Mutational analysis of a minibinder against a GAF domain-containing protein

The target is a GAF domain-containing protein from Burkholderiales.

Target sequence: MFGQRLFTVLAYDATSSRLGRLHSNRPDINPVGGMKRVTQSRWAEQVLHRGEIFRGSTRDDLQAVFSEYEVLWSIGCESVLNIPVRNAGITLGTLNLLDEAGRYDRADLDLAFVFAQLTVSTMEVQARQMRARDEPGRLEQV

Starting binder sequence: NKKEKFIKLLKLIVAFGYEMRIIDEDDDDDDDDEEQELIKKQLKAVIKLLKFVDKMEDDPDEMKEIKKLLKKYAEEENEAILKKMEKFIDFDD

Folding the sequences together gives this model.
Amino acid sequence: MFGQRLFTVLAYDATSSRLGRLHSNRPDINPVGGMKRVTQSRWAEQVLHRGEIFRGSTRDDLQAVFSEYEVLWSIGCESVLNIPVRNAGITLGTLNLLDEAGRYDRADLDLAFVFAQLTVSTMEVQARQMRARDEPGRLEQV
Amino acid sequence: NKKEKFIKLLKLIVAFGYEMRIIDEDDDDDDDDEEQELIKKQLKAVIKLLKFVDKMEDDPDEMKEIKKLLKKYAEEENEAILKKMEKFIDFDD
């Protein structure tokens, strides 16, 4: 239900449209500390704007969403659950689970949101700090 | 015993979130190191909880109890956020 072949945590600041990776259990392929500027996409609209969980069940679902899909495939990631962390209707970050194909097909989405709720304080602090930083650093698009 | 360990992890997650907000208010260079340590501790506890739930997914009665506990402590986290925002308003001394 909540497999963790790859587990990452991102902070998101809606004001600056930036994502920052706070954690990865595979930092060799997902470096911690980088920031991305979020561009318009169906994923960003669904997960970041509307605050809805994204569930991808197949390799093709990852390819449709993630530019790094080949790296994800190479470590056996063929499915995804992106869980928005929200407070007062504002998205502050995401918890991201990736594993074998179909791994999240029966995941309890209400329970997934509860896990996200447990991290709201951390995400809010980190998102605020991202907004306060005026860095010209390199940004990747999602 | 299993339940006690589960509840302990939930309490740690909430406590680490509260500590994160306290450190953020201080705003000095030592905050960055303390914040990263708290993030690691909180996420380690979250990872353990996710593994607990994953091991129990085939037991419907146990899953119902787990959901109840998680919802209870998620509500406590929300309350802690509200209290912290009031503290921000009252910080001038």

All structures and effects on binding described here are computed predictions, not measurements.

1. The binder mutant Ile13→Trp/Arg21→Leu/Lys71→Val/Glu77→Lys ranks far lower than the starting design, which remains the reference. Originally, Ile13 and Lys71 rest on target Leu118 and Val114, respectively, while Arg21 and Glu77 hydrogen-bond to target Ser121 and Arg21 forms a salt bridge with target Glu124. The mutant cannot be placed reliably on the target, and no mutation can be singled out.

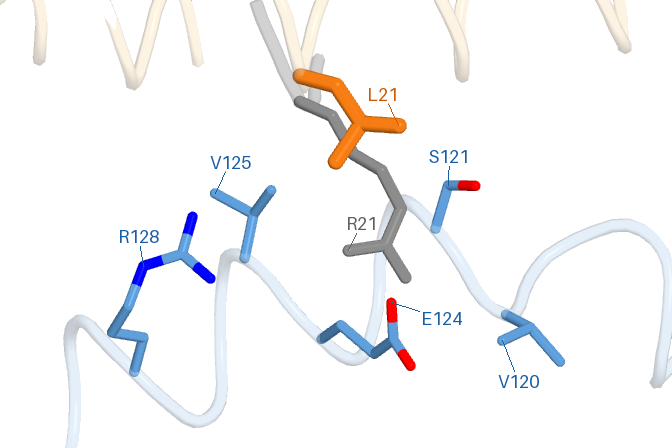
Arg21→Leu near target Ser121 and Glu124, with the old side chain gray, the new one orange and target residues blue. In every panel, a dashed line is a polar contact in that particular model; a bond that most other predictions lack is treated as absent in the text.

2. Ile81→His outperforms the reference in silico and replaces it. In binder helix 3, a nonpolar contact with target Val120 gives way to hydrogen bonds with target Asn87 and Glu124. The imidazole, which can both donate and accept hydrogen bonds, probably suits these polar neighbours better.

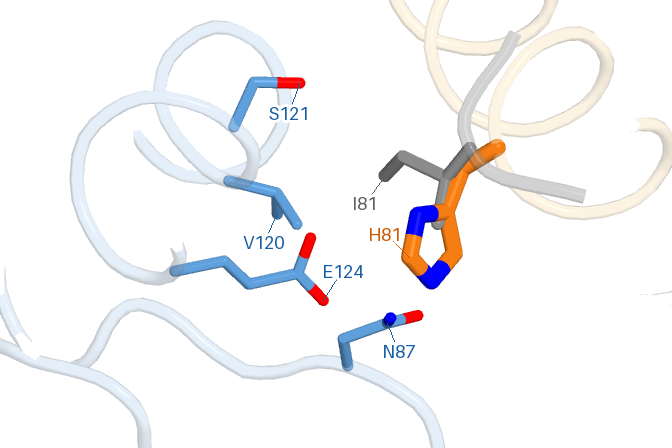
Ile81→His with target Asn87, Val120, Ser121 and Glu124.

3. Ala45→Leu/His81→Ala ranks lower and is discarded. Position 45 in helix 2 has no stable target contact with either side chain, while Ala81 only grazes the residues that His81 hydrogen-bonds to. Loss of the imidazole is the likelier cause, although it is not isolated.

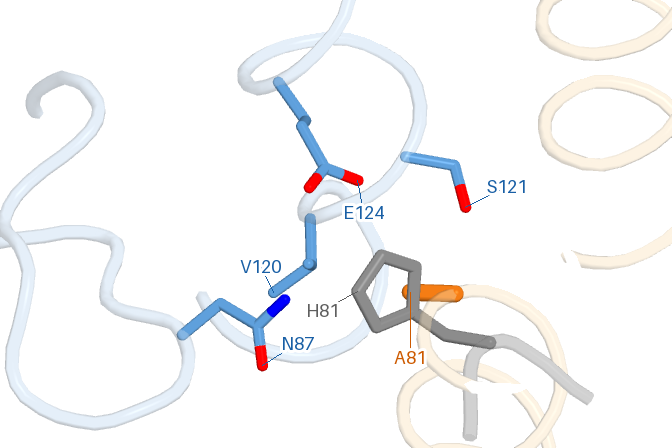
His81→Ala with target Asn87, Val120, Ser121 and Glu124.

4. Leu43→Ile ranks about level with the reference and is not kept. This helix 2 residue retains target Val9 and His23 but loses target Leu22, suggesting that the patch accepts either aliphatic shape.

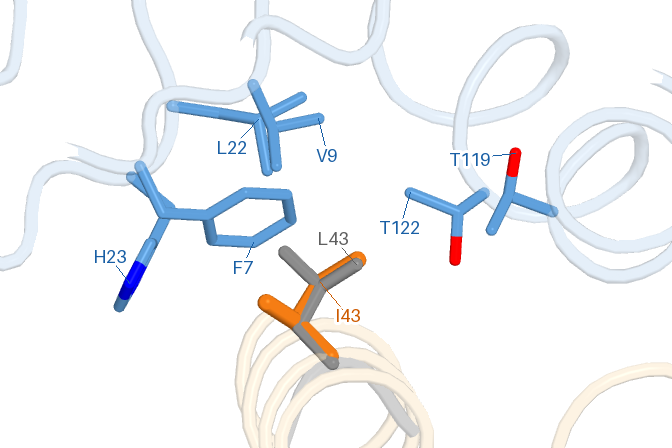
Leu43→Ile near target Val9, Leu22 and His23.

5. Gly17→Pro/Met63→Leu underperforms in silico, so the reference stands. Pro17 sits more firmly against target Ser121 than glycine does, but Leu63 in helix 3 largely gives up target Met1, and binder Arg21 loses its hydrogen bond to target Ser121. Proline lacks a backbone amide hydrogen and may distort helix 1, though either mutation could be responsible.

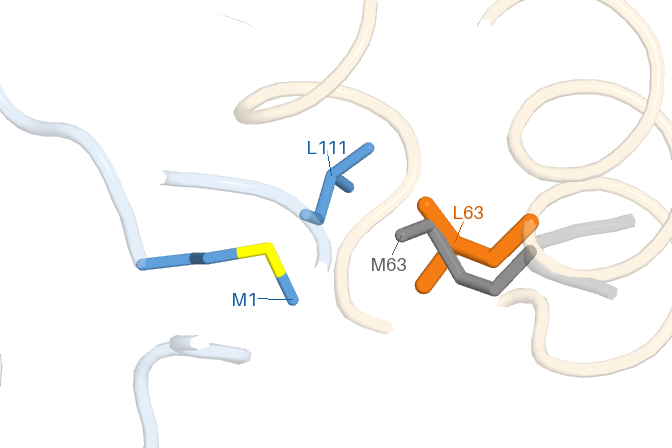
Met63→Leu with target Met1 and Leu111.

6. Gly17→Ala/Asp27→Ser/Glu35→Lys/Ile47→Leu ranks higher and becomes the reference. Ala17 brushes target Ser121 and Thr122, and loop position 27 still has no lasting contact. In helix 2, Lys35 keeps target Val125 but forfeits the glutamate's bonds to target Arg128 and Gln129. Leu47 keeps target Phe7, loses target His23 and lies against target Gln4 in place of a backbone hydrogen bond. These contacts do not clearly explain the gain; alanine's higher helix propensity is one possible contribution.

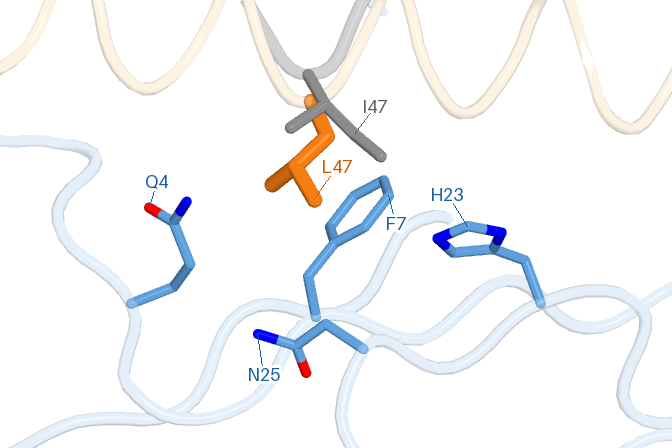
Ile47→Leu near target Gln4, Phe7 and His23.

7. With Val46→Leu the ranking is essentially unchanged, and valine stays. The longer side chain in helix 2 turns glancing contacts with target Leu95 and Phe115 into close packing. Losses elsewhere, including binder Leu10 on target Leu118, may offset this.

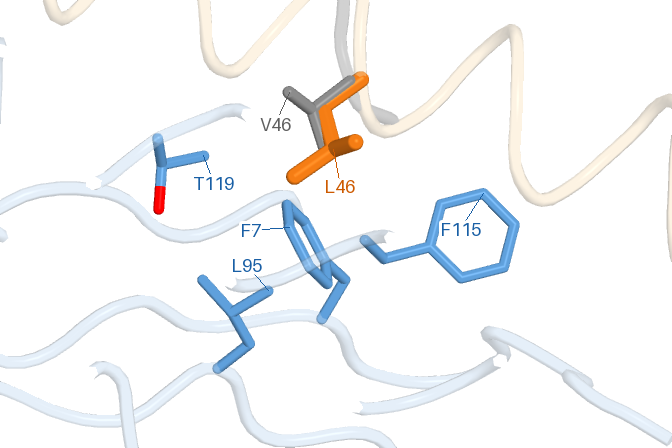
Val46→Leu with target Phe7, Leu95, Phe115 and Thr119.

8. Asp32→Pro ranks lower and is dropped. The aspartate in helix 2 hydrogen-bonds to target Gln129, which proline only skims. Losing that bond, or constraining the backbone, may be costly in this reference.

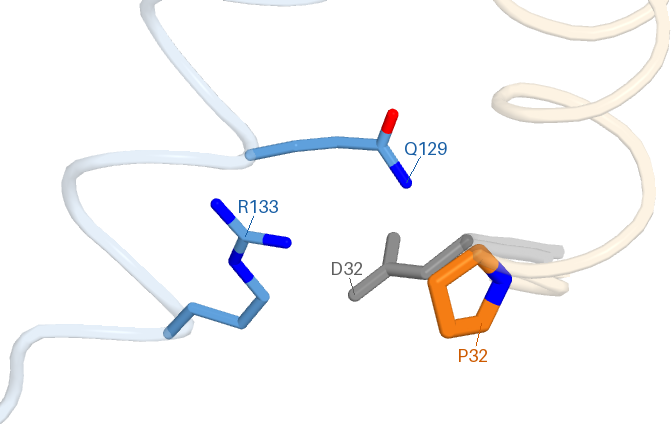
Asp32→Pro with target Gln129 and Arg133.

9. Lys51→Glu underperforms in silico by a wide margin and is not retained. The lysine in helix 2 only grazes target Gln4, and the glutamate has no stable partner, so local contacts hardly explain the effect. Charge reversal may act more broadly, since binder Met20 and Gln42 lose their packing against target Thr122, and binder Leu50 leaves target Phe7.

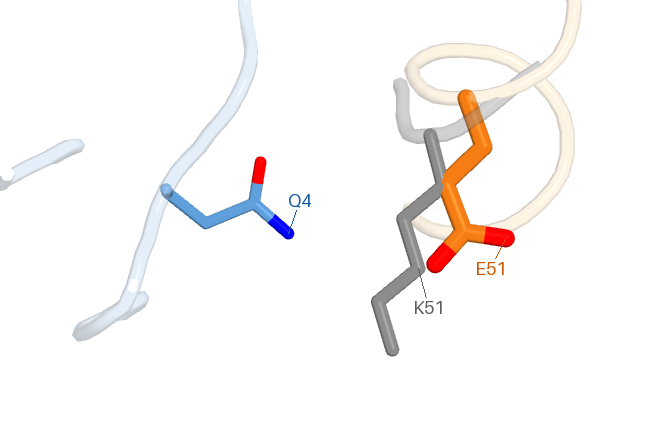
Lys51→Glu beside target Gln4.

10. Gln36→Ser/Tyr73→Met ranks far lower, leaving the reference in place. The shorter Ser36 in helix 2 loses a hydrogen bond to target Gln126, while position 73 in helix 3 remains marginal to target Leu118. The binder also adopts a different pose, which could follow from either mutation.

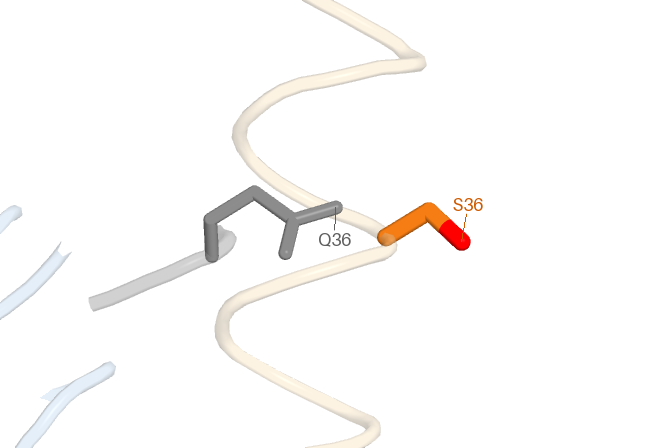
Gln36→Ser, with the old binder superposed on the new pose and no target residue near enough to draw.

11. Ile39→Phe/Leu70→Ser outperforms the reference in silico, and both mutations are carried forward. Whereas Ile39 in helix 2 reaches only target Gln126, Phe39 also lies against target Val9, Leu22, Thr122 and Met123. Ser70 in helix 3 keeps target Phe115 but loses target Leu111, and binder Gln36 no longer hydrogen-bonds to target Gln126. The aromatic ring plausibly helps by filling a largely nonpolar site between the target's strands and helix, but the mutations are not tested separately.

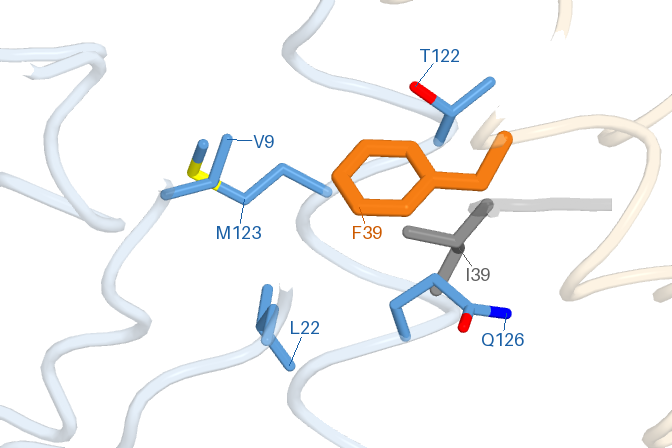
Ile39→Phe among target Val9, Leu22, Thr122, Met123 and Gln126.

12. Asp32→Pro/Leu50→Met ranks on a par with the reference, which is kept. Pro32 loses the salt bridge that Asp32 now makes with target Arg133. Met50 in helix 2 stays on target Phe2 and Phe115 and exchanges target Ala112 for Leu97. The contrast with mutant 8 suggests that the cost of Pro32 depends on the rest of the sequence.

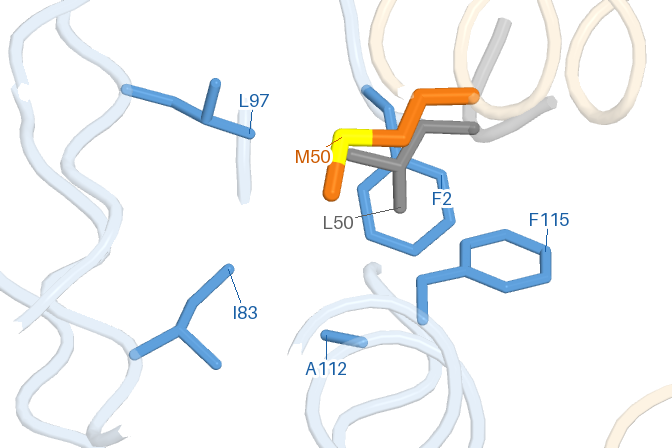
Leu50→Met near target Phe2, Leu97, Ala112 and Phe115.

13. Lys2→Trp ranks far lower and is discarded. The lysine in helix 1 has no persistent target contact, whereas tryptophan lies against target Met1. Binder Met85 also loses target Glu124, but the contacts offer no clear reason for so large a drop.

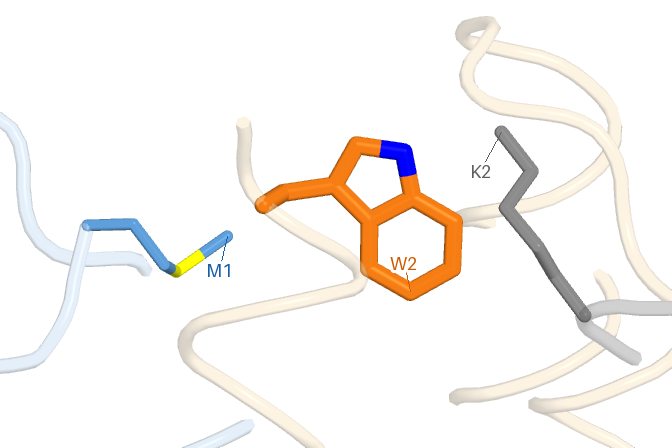
Lys2→Trp beside target Met1, with the old binder superposed on the new pose.

14. Phe6→Leu/Lys35→Glu/Phe39→Met/Leu50→Gln strongly underperforms in silico and is not adopted. Leu6 in helix 1 keeps target Phe115 and adds target Leu111, and Glu35 regains its salt bridge with target Arg128. However, Met39 merely brushes target Thr122, Gln50 loses the leucine's packing, and the pose shifts. Removing the ring at 39 and putting a polar amide at the hydrophobic position 50 are plausible causes, though their shares are unknown.

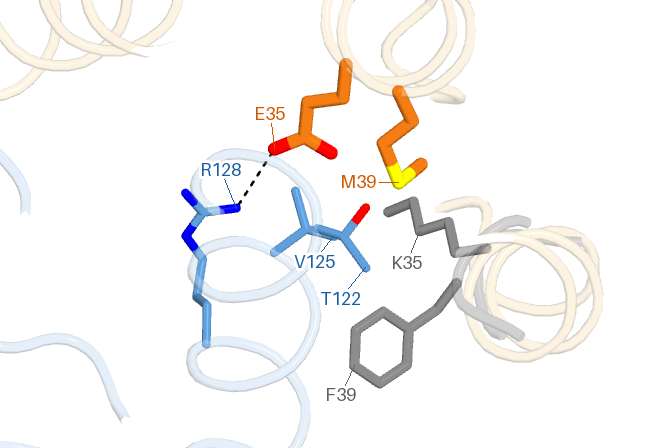
Phe39→Met and Lys35→Glu with target Thr122, Val125 and Arg128, the old binder superposed on the new pose.

15. Asp61→Glu leaves the ranking about where it is, and the reference stays. Neither residue steadily engages the target from this helix 3 position, and the charge is conserved.

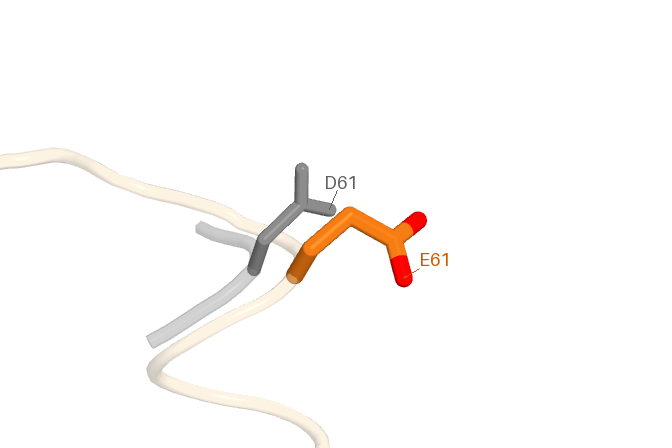
Asp61→Glu, with no target residue near enough to draw.

16. Met85→Lys ranks far lower and is dropped. The methionine in helix 3 rests against target Glu124. Although lysine could in principle pair with that carboxylate, no reliable binding arrangement emerges. An uncharged, nonpolar side chain may be needed here, for the interface or for the binder's own fold.

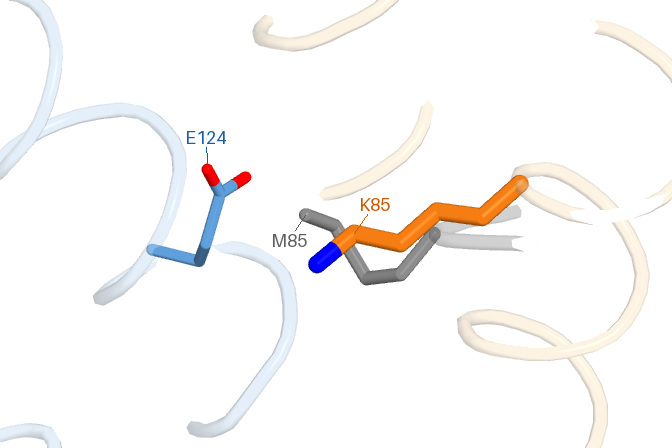
Met85→Lys beside target Glu124, with the mutant superposed on the earlier design's pose.

17. Gln42→Phe/Val46→Ile/Leu50→Tyr/Lys67→Glu underperforms in silico, and the reference holds. Ile46 settles against target Thr119, while Tyr50 adds target Ile83 and hydrogen-bonds to the backbone of target Ala112 and Ala116. Conversely, Phe42 cannot make the glutamine's hydrogen bonds to target Thr122 and the Leu118 backbone, and Glu67 in helix 3 loses the salt bridge to target Asp108. These polar losses may outweigh the gains.

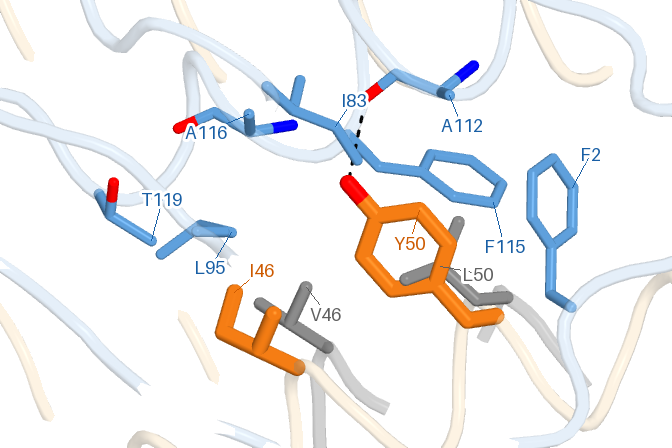
Leu50→Tyr and Val46→Ile near target Ile83, Ala112, Phe115, Ala116 and Thr119.

18. Gln36→Lys/Leu50→Met ranks about the same as the reference and is not kept. Both residues at 36 only skim target Gln126, so there is no longer a hydrogen bond to lose, unlike in mutant 10. Met50 loses target Ala112 but preserves packing with target Phe2 and Phe115, which appears sufficient.

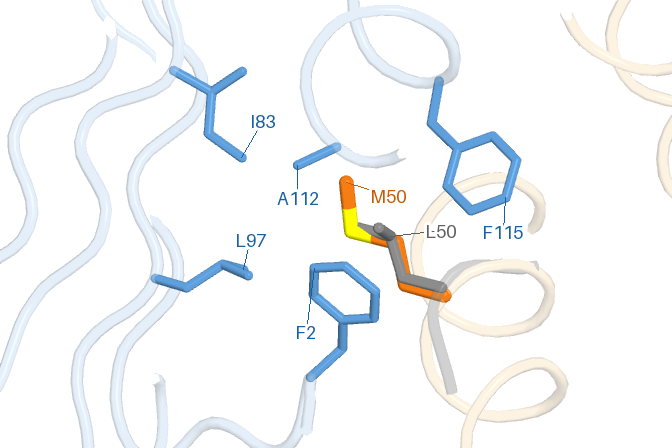
Leu50→Met near target Phe2, Ala112 and Phe115.

19. Lys67→Gln/Glu77→Arg ranks lower and is set aside. Gln67 keeps target Leu111 but loses the salt bridge to target Asp108. Position 77 in helix 3 makes only glancing contacts before and after, although binder Arg21 disengages from target Ser121. As in mutant 17, the lost charge pair is a possible cause that is not isolated.

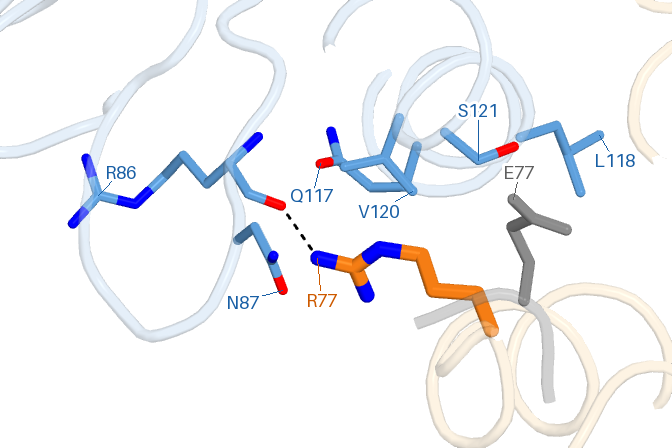
Glu77→Arg near target Asn87, Leu118, Val120 and Ser121.

The best design overall is mutant 11, which ranks far higher than the start and has a confidently predicted interface. It carries Gly17→Ala/Asp27→Ser/Glu35→Lys/Ile39→Phe/Ile47→Leu/Leu70→Ser/Ile81→His.

Final binder sequence: NKKEKFIKLLKLIVAFAYEMRIIDEDSDDDDDDEKQELFKKQLKAVLKLLKFVDKMEDDPDEMKEIKKLSKKYAEEENEAHLKKMEKFIDFDD

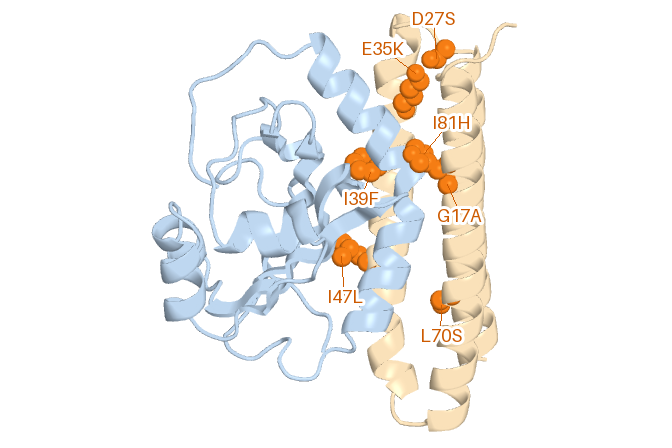
The final complex, with the target pale blue, the binder pale orange and side chains that differ from the start as orange spheres.

The predictions favor a binder that covers the target's nonpolar surface, chiefly with helix 2. This means an aromatic ring at binder position 39 against target Val9, Leu22 and Met123, leucine or isoleucine at 43, and leucine or methionine at 50 against target Phe2 and Phe115. Binder Phe6, Leu49 and Val53 also surround target Phe115, while binder Ile13 and Met20 cover target Leu118 and Val125.

Around this core, the predictions favor histidine at binder position 81, facing target Asn87 and Glu124, the only gain traced to a single mutation. They also favor keeping binder Lys51 near target Gln4 and binder Met85 on target Glu124. Support for an amide at 42, bonded to target Thr122, and a positive charge at 67, paired with target Asp108, comes only from combined mutations.

The clearest changes to avoid in the binder are Lys2→Trp, Lys51→Glu and Met85→Lys, each of which ranks far lower on its own. Proline at 17 and glutamine at 50 are suspect, and proline at 32 is at best neutral. Added contact does not by itself improve predicted binding, and residues with little or no target contact are not always free to change.